# Fitting an antibody to bacterial FliL

The site on the flagellar protein FliL poses a mixed chemical problem. Its helices and strands set oily side chains beside charged ones, so a binder must cover hydrophobic surface without burying polar groups that have no partner. The binder here is an antibody Fv, with each chain numbered sequentially. All structures and outcomes come from computer prediction, not laboratory measurement.

Target sequence: MVNLARSGRILQTDMVFEGAHAETAESLKVIRPKVQHALILILSAETPESLQTLEGKEALAQRIRKALNALLKEDEKSGVKEVLFTNFIMQ

Starting design: VH: EVQLLESGGGLVQPGGSLRLSCAASGFTIDDYAMAWVRQAPGKGLEWVSRIYPDGGYTHYADSVKGRFTISRDNSKNTLYLQMNSLRAEDTAVYYCAGSRAWNLFIFFPAFGGDGLHWGQGTLVTVSS VL: DIQMTQSPSSLSASVGDRVTITCRASQSVDKLLAWYQQKPGKAPKLLIYKASSLQTGVPSRFSGSGSGTEFSLTISGLQPDDFATYYCQQLYNNPQTFGQGTKVEIK

Co-folded model of the target and the binder:
Amino acid sequence: MVNLARSGRILQTDMVFEGAHAETAESLKVIRPKVQHALILILSAETPESLQTLEGKEALAQRIRKALNALLKEDEKSGVKEVLFTNFIMQ
Amino acid sequence: EVQLLESGGGLVQPGGSLRLSCAASGFTIDDYAMAWVRQAPGKGLEWVSRIYPDGGYTHYADSVKGRFTISRDNSKNTLYLQMNSLRAEDTAVYYCAGSRAWNLFIFFPAFGGDGLHWGQGTLVTVSS
Amino acid sequence: DIQMTQSPSSLSASVGDRVTITCRASQSVDKLLAWYQQKPGKAPKLLIYKASSLQTGVPSRFSGSGSGTEFSLTISGLQPDDFATYYCQQLYNNPQTFGQGTKVEIK
């Protein structure tokens, strides 16, 4: 759970990562603390208003993808290709 | 070779109990969200239950909630389904399935089609 | 729960035909939609993931399209091996529900 932009609104979501290689998941696992830290910072900066639209969710997914690839020192062709949300609940 | 192998099916009377197992080989389930999917004879696929990699999050279809318990033992590379208070409508082939995931906070990575595995199924018959 | 409705329930077609199966979700599932092929006595086989991405090893005559609430699976140039039942599944929310299936019979 993450408090959105100190709004009192809470985000619960799962994420689906598609990697370019089977090894992408293992690479993310090796740096799990850095991944968790980056995700908290990115999600905590989001506003409830931005996440109520398809465009806002897509923009968030792209920011997460870029952040994960920066941590891996990869790009979308060699690292994380796509980020999608499942079980997306905002309360 | 990647394999999921279900076992523990059989004939059981209504109100009875049965425990299904799903043994994985060729990969470790540590990084997989695991699920049970069932198919009654001549019918379609029905999602039953899902468990996340660390076992901390479980989800059930309404039709089985309170009667079935999904669990995992990552050290044995095995998924379980405890089925209690069985009914005739629980008669089905039960498939084990796994998709790549790992737990962070509330986030799951899943890897597209190359991270999805299905078992061959085990038959459960609930009949007098 | 998200309800997935497939149509048609069954169809018959000749080898070489183009067939289209549709799947409608009761609410948006984004593009988190998979298509499976199942033959009698076998486990389902993944054909399409993320609505339109072809699984490795699946013939290119299979294609998927759609997003949100409406999706389709198309088989271009139906082959005898394509006799099967096809299912859609949404992966957007738990429970990750399936459509009721579409049986494809080859004349």

Each mutant is built on and compared with the working design, the best so far. Antibody residues are marked heavy or light.

## Heavy I106F/F108L/P109E

What follows from these substitutions in CDR-H3?

Prediction: Binding is stronger, and this becomes the working design. Heavy I106 has no lasting contact, whereas F106 reaches target V2, T13, M15 and L43. Heavy F108 only grazes target M15, while L108 rests against M15 and F17. Heavy P109 leans on target F17, but E109 forms backbone hydrogen bonds with M15 and F17. Removing proline frees a backbone NH, which plausibly helps the loop pair with the target strand, though no substitution is tested alone.

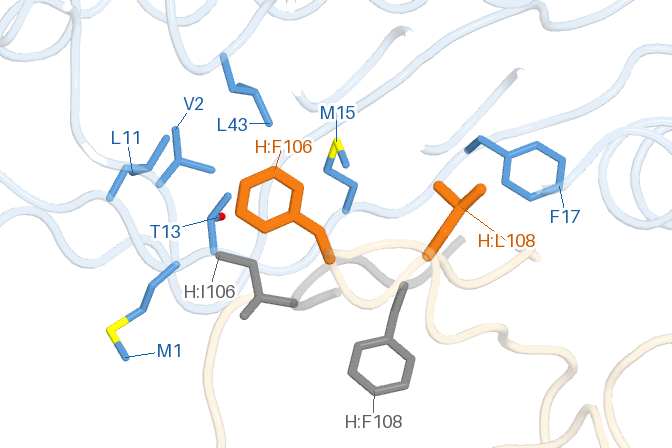
Heavy I106F/F108L near target V2, M15, F17 and L43, with old side chains gray, new ones orange and target residues blue. In every panel, a dashed line is a polar contact in that particular model; the description keeps to bonds found in a majority of the models.

## Heavy D31N/R100L/E109Y

How does replacing charges in CDR-H1 and CDR-H3 play out?

Prediction: A large loss, with no reliable placement of the antibody. In the working design, heavy D31 forms salt bridges with target K29 and R32, heavy R100 pairs with target E26, and heavy E109 bonds to the strand backbone. Neutral side chains cannot keep the salt bridges, but the cause is not isolated.

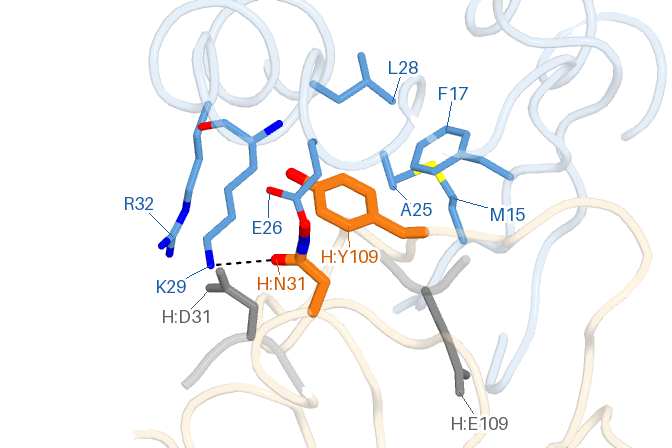
Heavy E109Y/D31N with target M15, F17, K29 and R32.

## Heavy F107L

What happens when this CDR-H3 ring becomes a leucine?

Prediction: Binding is much stronger, and the substitution is carried forward. Both heavy residues lie against target D14 and pair with the M15 backbone, but L107 adds a hydrogen bond from its backbone to D14. Nearby, heavy F105 trades target M1 for L43, and heavy F106 trades target L43 for D14. The smaller side chain may let the loop settle more closely along the strand.

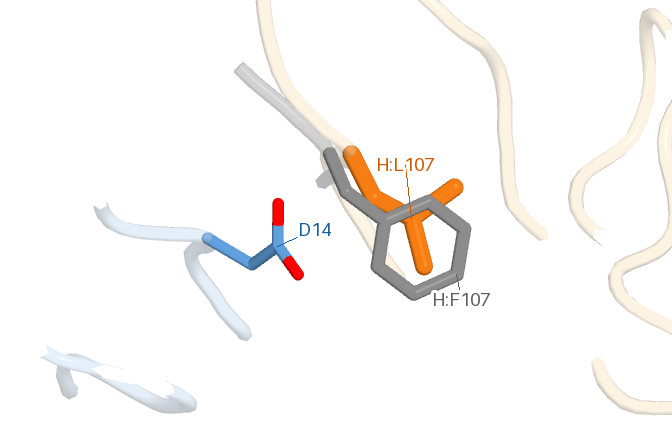
Heavy F107L beside target D14.

## Heavy F111L with light L91F/N94G

What is the effect of altering CDR-H3 and CDR-L3 together?

Prediction: The set is expected to hurt badly, leaving the binding arrangement uncertain. Beforehand, heavy F111 touches target V16 and pairs with the F17 backbone, light L91 skims target T86, and the light N94 backbone bonds to target N87. Added bulk or glycine's flexibility could disturb CDR-L3, but the effects cannot be separated.

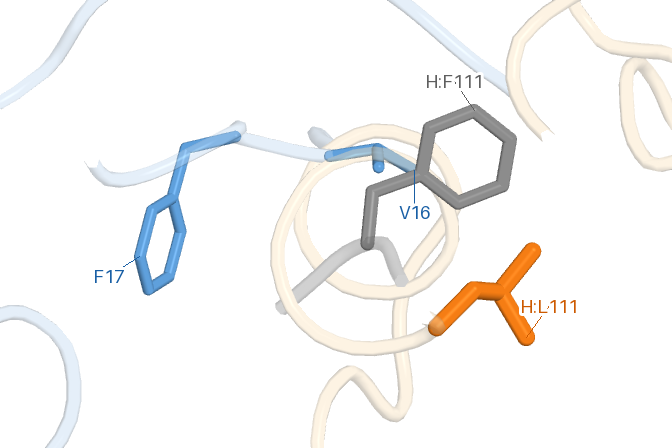
Heavy F111L by target V16 and F17, with the mutant overlaid on the earlier design's pose.

## Heavy R100K

Does it matter which basic residue sits here in CDR-H3?

Prediction: The swap is tolerated with no clear change, and is not kept. Heavy K100 preserves the salt bridge to target E26, touches A25 and avoids arginine's close approach to the positive K29. Either base appears to serve.

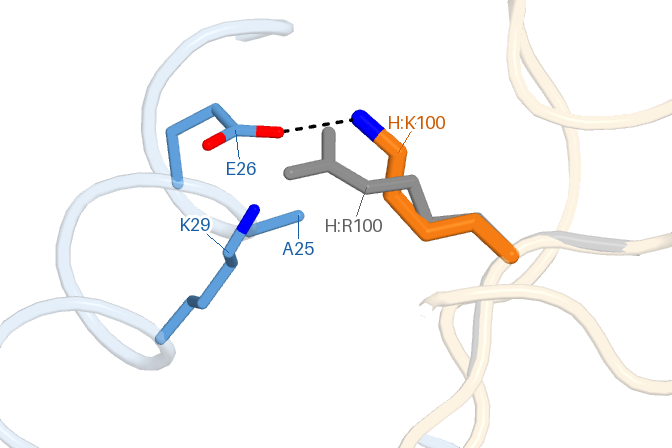
Heavy R100K near target A25, E26 and K29.

## Light D30N

What does neutralizing this CDR-L1 acid do?

Prediction: Binding is about the same, so the working design stands. Both side chains merely brush target L84, which suggests that this charge contributes little.

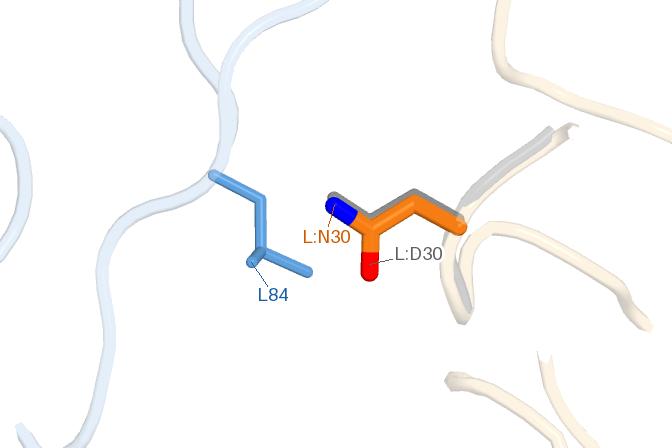
Light D30N next to target L84.

## Heavy R100H with light Y49K/S53H

How do changes in CDR-H3, the light framework and CDR-L2 combine?

Prediction: They strongly destabilize the complex. Heavy H100, probably mostly neutral, loses the salt bridge to target E26. Light Y49 covers and hydrogen-bonds to target E18, whereas K49 finds no stable partner despite its complementary charge. Light H53 takes up those E18 contacts, which S53 hardly makes, but this apparently does not compensate.

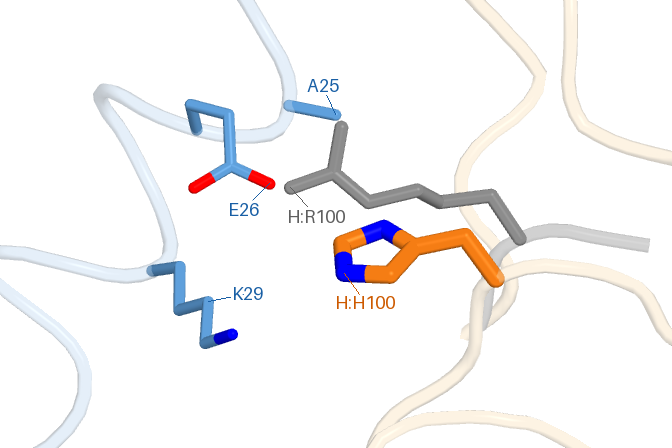
Heavy R100H facing target A25, E26 and K29.

## Heavy W102Y

How does a different aromatic residue fare at this CDR-H3 position?

Prediction: Binding is weaker. Heavy W102 spans target F17, A25, K29 and R32. Y102 keeps A25 and K29 and adds a hydrogen bond to the A25 backbone, but loses F17 and R32. Tryptophan's broad ring system seems more valuable than the new bond, since it bridges strand and helix.

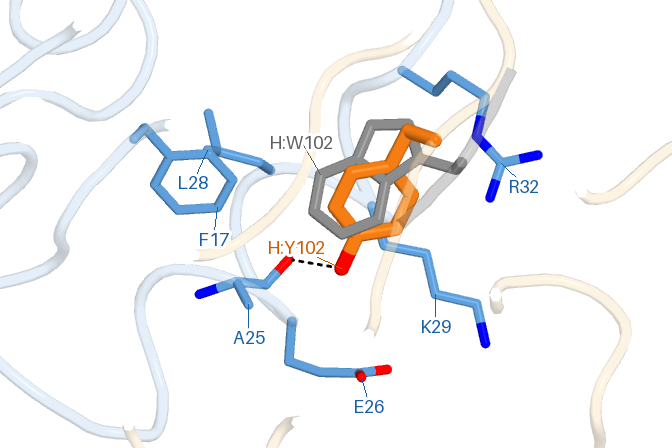
Heavy W102Y among target F17, A25, K29 and R32.

## Heavy L108A

What comes of trimming this CDR-H3 leucine?

Prediction: A large loss. Heavy L108 nestles against target M15 and F17, which alanine scarcely reaches. Heavy W102 also loses target K29 and R32, and heavy L104 loses target Q36. The leucine probably both fills a hydrophobic space and positions the surrounding loop.

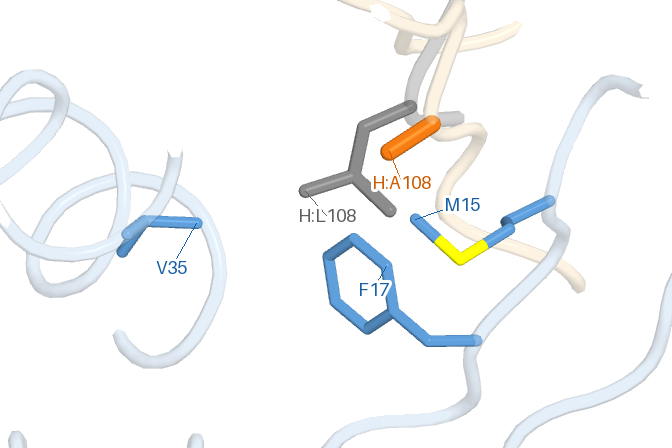
Heavy L108A with target M15, F17 and V35.

## Heavy L108Y

And what comes of enlarging it?

Prediction: Tyrosine is highly damaging. Heavy Y108 gives up leucine's hydrophobic contacts, lies against target D14 and pairs with the M15 and F17 backbone. Heavy F106 now bonds to target M15 too, suggesting that the loop slips along the strand to accommodate the ring. Heavy R100 loses target E26, and heavy W102 loses target R32.

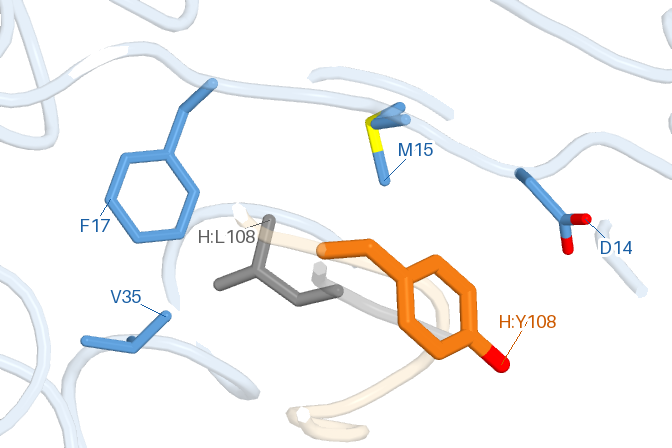
Heavy L108Y with target D14, M15, F17 and V35.

## Heavy D31V/F105I with light L32F

What results from these substitutions in CDR-H1, CDR-H3 and CDR-L1?

Prediction: Binding is far weaker, and no dependable complex emerges. Valine cannot keep the salt bridge from heavy D31 to target K29. Isoleucine offers less surface than heavy F105, which covers target V2, Q36, L39, I40 and L43. A ring may crowd the contact between light L32 and target L84 and T86. Any of these could contribute.

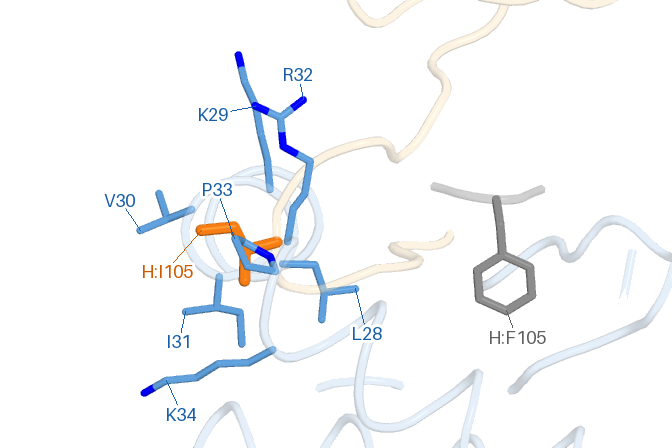
Heavy F105I with target K29, R32 and P33, the mutant superimposed on the earlier design's pose.

## Heavy R100K/F111L/G115S

How does this set of CDR-H3 substitutions fare?

Prediction: A gain, making this the working design. Heavy K100 only brushes target A25 and E26, without arginine's salt bridge or its proximity to K29. Heavy L111 retains the contact with target V16 and the backbone bond to F17. Neither glycine nor serine at heavy 115 engages the target, and light L32 loses target T86. These contacts do not explain the gain. Heavy R100K alone is neutral, and the other substitutions are not isolated.

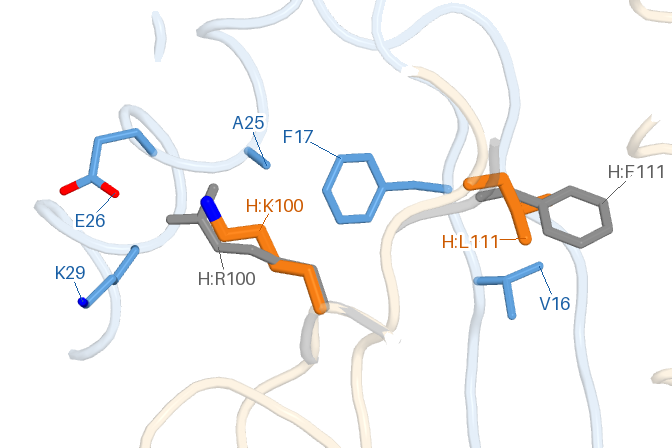
Heavy F111L/R100K with target V16, F17, A25, E26 and K29.

## Heavy F106Q/L108V with light N94A

What do these changes to CDR-H3 and CDR-L3 bring?

Prediction: The complex is greatly destabilized and cannot be modelled with confidence. Heavy F106 ordinarily contacts target M1, D14, M15 and L39, a mostly oily patch ill suited to glutamine. Valine may fall short of target M15 and F17, where heavy L108 sits. Light N94 bonds to target N87 through its backbone, so alanine's effect is harder to judge.

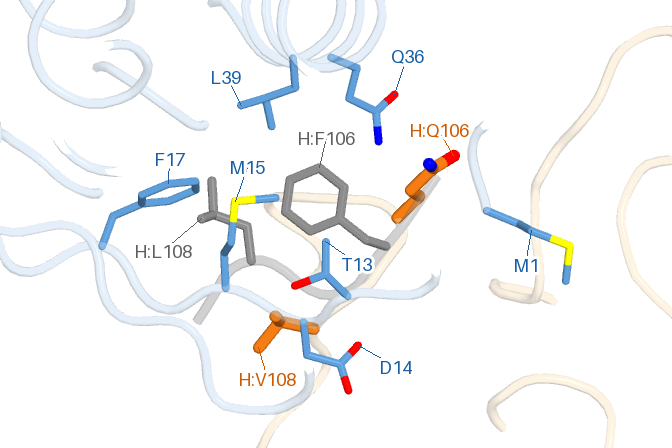
Heavy F106Q/L108V near target M1, D14, M15, F17 and L39.

## Heavy L107P

What does proline do at this point in CDR-H3?

Prediction: It is expected to hurt greatly. Heavy P107 still touches target D14 and pairs with the M15 backbone, but its backbone hydrogen bond to D14 is gone. Proline has no NH to donate. Phenylalanine here also lacks that bond and fares much worse than leucine, supporting the inference that it matters.

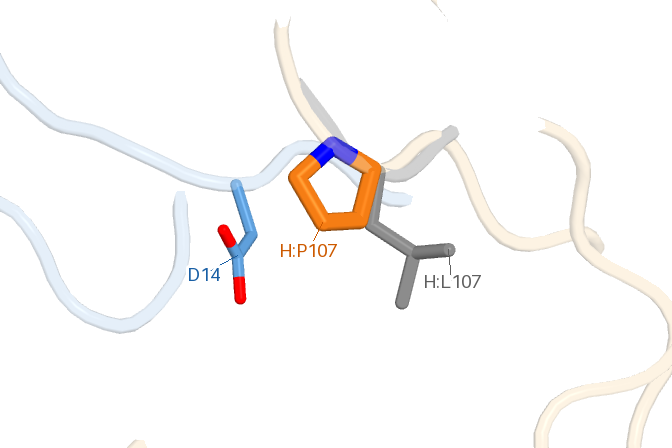
Heavy L107P alongside target D14.

## Heavy Y52D/L108E/L111I

What follows from acids in CDR-H2 and CDR-H3 plus a leucine isomer?

Prediction: A severe loss, with the antibody's position unresolved. Heavy Y52 rests on and hydrogen-bonds to target D14, which aspartate would likely repel. Heavy E108 would bring charge against hydrophobic target M15 and F17. Heavy I111 changes the branching beside target V16. The acids are plausible causes, though neither is tested alone.

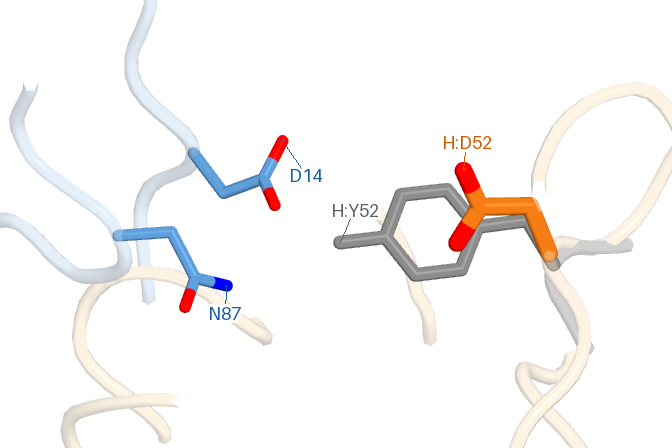
Heavy Y52D by target D14 and N87, with the mutant placed on the earlier design's pose.

## Heavy L107I with light L32G/N94F

How do these changes in CDR-H3, CDR-L1 and CDR-L3 affect the complex?

Prediction: Binding is much weaker. Heavy I107 keeps leucine's contacts with target D14 and M15. Light G32, lacking a side chain, lets go of target L84, and light F94 leans on target N87 without the former backbone hydrogen bond. Heavy F105 also loses target L39 and L43. The light substitutions may be responsible, but isoleucine is not cleared.

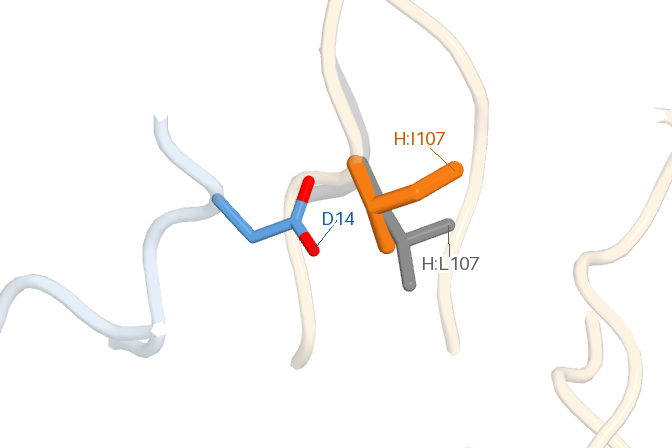
Heavy L107I next to target D14.

## Heavy F105I/A110V/L111Y

What does redistributing bulk along CDR-H3 do?

Prediction: The set is damaging. Heavy I105 keeps target Q36, L39 and I40 but loses M1, V2, L43 and the backbone bond to Q36. Heavy V110 retains target F17 and adds A25, while heavy Y111 preserves the V16 contact and F17 backbone bond. Reduced coverage at heavy 105 is the likeliest explanation.

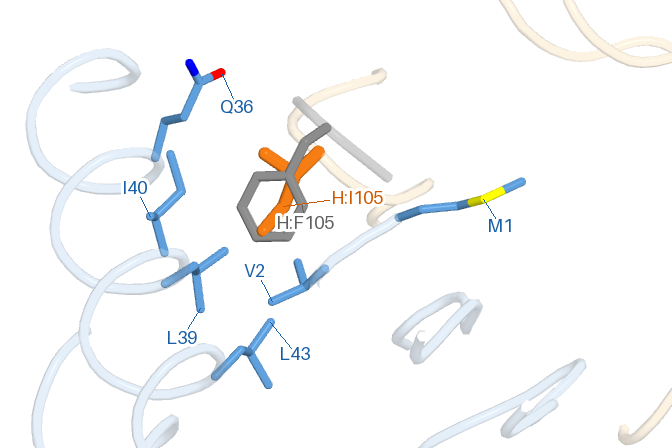
Heavy F105I with target M1, V2, Q36, L39, I40 and L43.

## Heavy Y57F/F105I/L107I

What happens with a hydroxyl removed from CDR-H2 and isoleucines added to CDR-H3?

Prediction: A loss, so the working design stays. Heavy 57 has no persistent target contact either way, and heavy I107 keeps leucine's partners. Heavy I105 holds target Q36 and I40 but gives up M1, V2, L39 and L43. Every mutant carrying heavy F105I fares worse, which points toward the ring's importance, although each includes other substitutions.

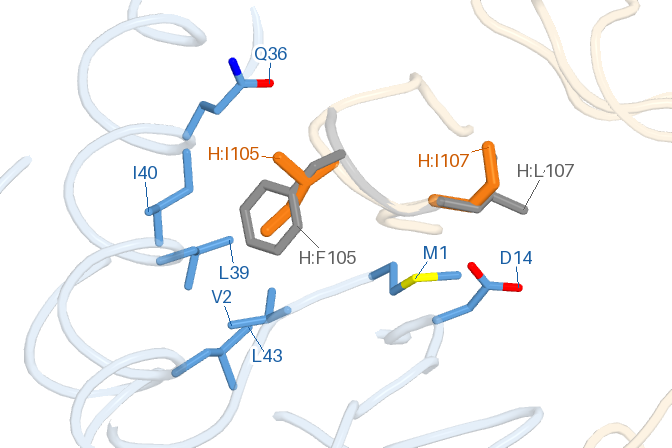
Heavy F105I/L107I near target V2, D14, Q36, L39, I40 and L43.

## What FliL asks of a binder

The best design carries heavy R100K/I106F/F107L/F108L/P109E/F111L/G115S and an unchanged light chain. Its interface is modelled with confidence, and its predicted binding is much stronger than that of the starting design.

Final design: VH: EVQLLESGGGLVQPGGSLRLSCAASGFTIDDYAMAWVRQAPGKGLEWVSRIYPDGGYTHYADSVKGRFTISRDNSKNTLYLQMNSLRAEDTAVYYCAGSKAWNLFFLLEALGGDSLHWGQGTLVTVSS VL: DIQMTQSPSSLSASVGDRVTITCRASQSVDKLLAWYQQKPGKAPKLLIYKASSLQTGVPSRFSGSGSGTEFSLTISGLQPDDFATYYCQQLYNNPQTFGQGTKVEIK

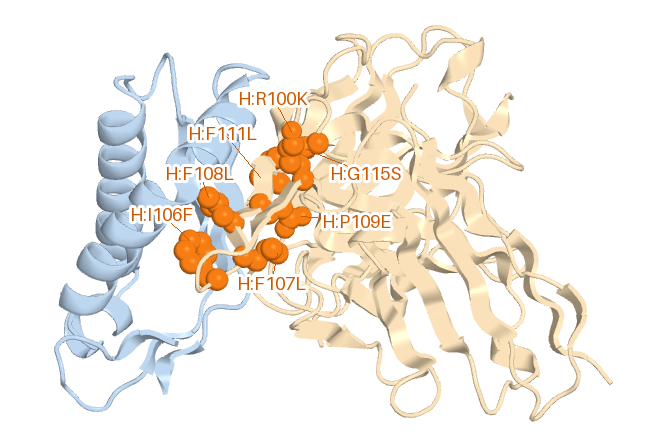
The final complex, with the target pale blue, the binder pale orange and side chains that differ from the start as orange spheres.

The predictions favor a CDR-H3 whose backbone pairs with the target strand from D14 to F17, through heavy 107, 109 and 111. Single substitutions give the firmest guidance: leucine at heavy 107, a medium-sized leucine at heavy 108 against target M15 and F17, and tryptophan at heavy 102 to span strand and helix. Combined substitutions suggest phenylalanines at heavy 105 and 106 for the oily surface around target M1, M15, L39 and I40.

Around this core, the preferred design pairs heavy D31 with target K29, heavy Y52 with target D14, and light K31, Y49 and K50 with the acidic target E18 and E82 patch. Light L32 covers target L84, and the backbone of light Y92 and N94 holds target N87. None of these is tested individually.

The predictions argue against proline or phenylalanine at heavy 107, alanine or tyrosine at heavy 108, and tyrosine at heavy 102. More tentatively, they discourage shrinking heavy 105, putting polar groups into the oily patches, and placing an acid beside target D14.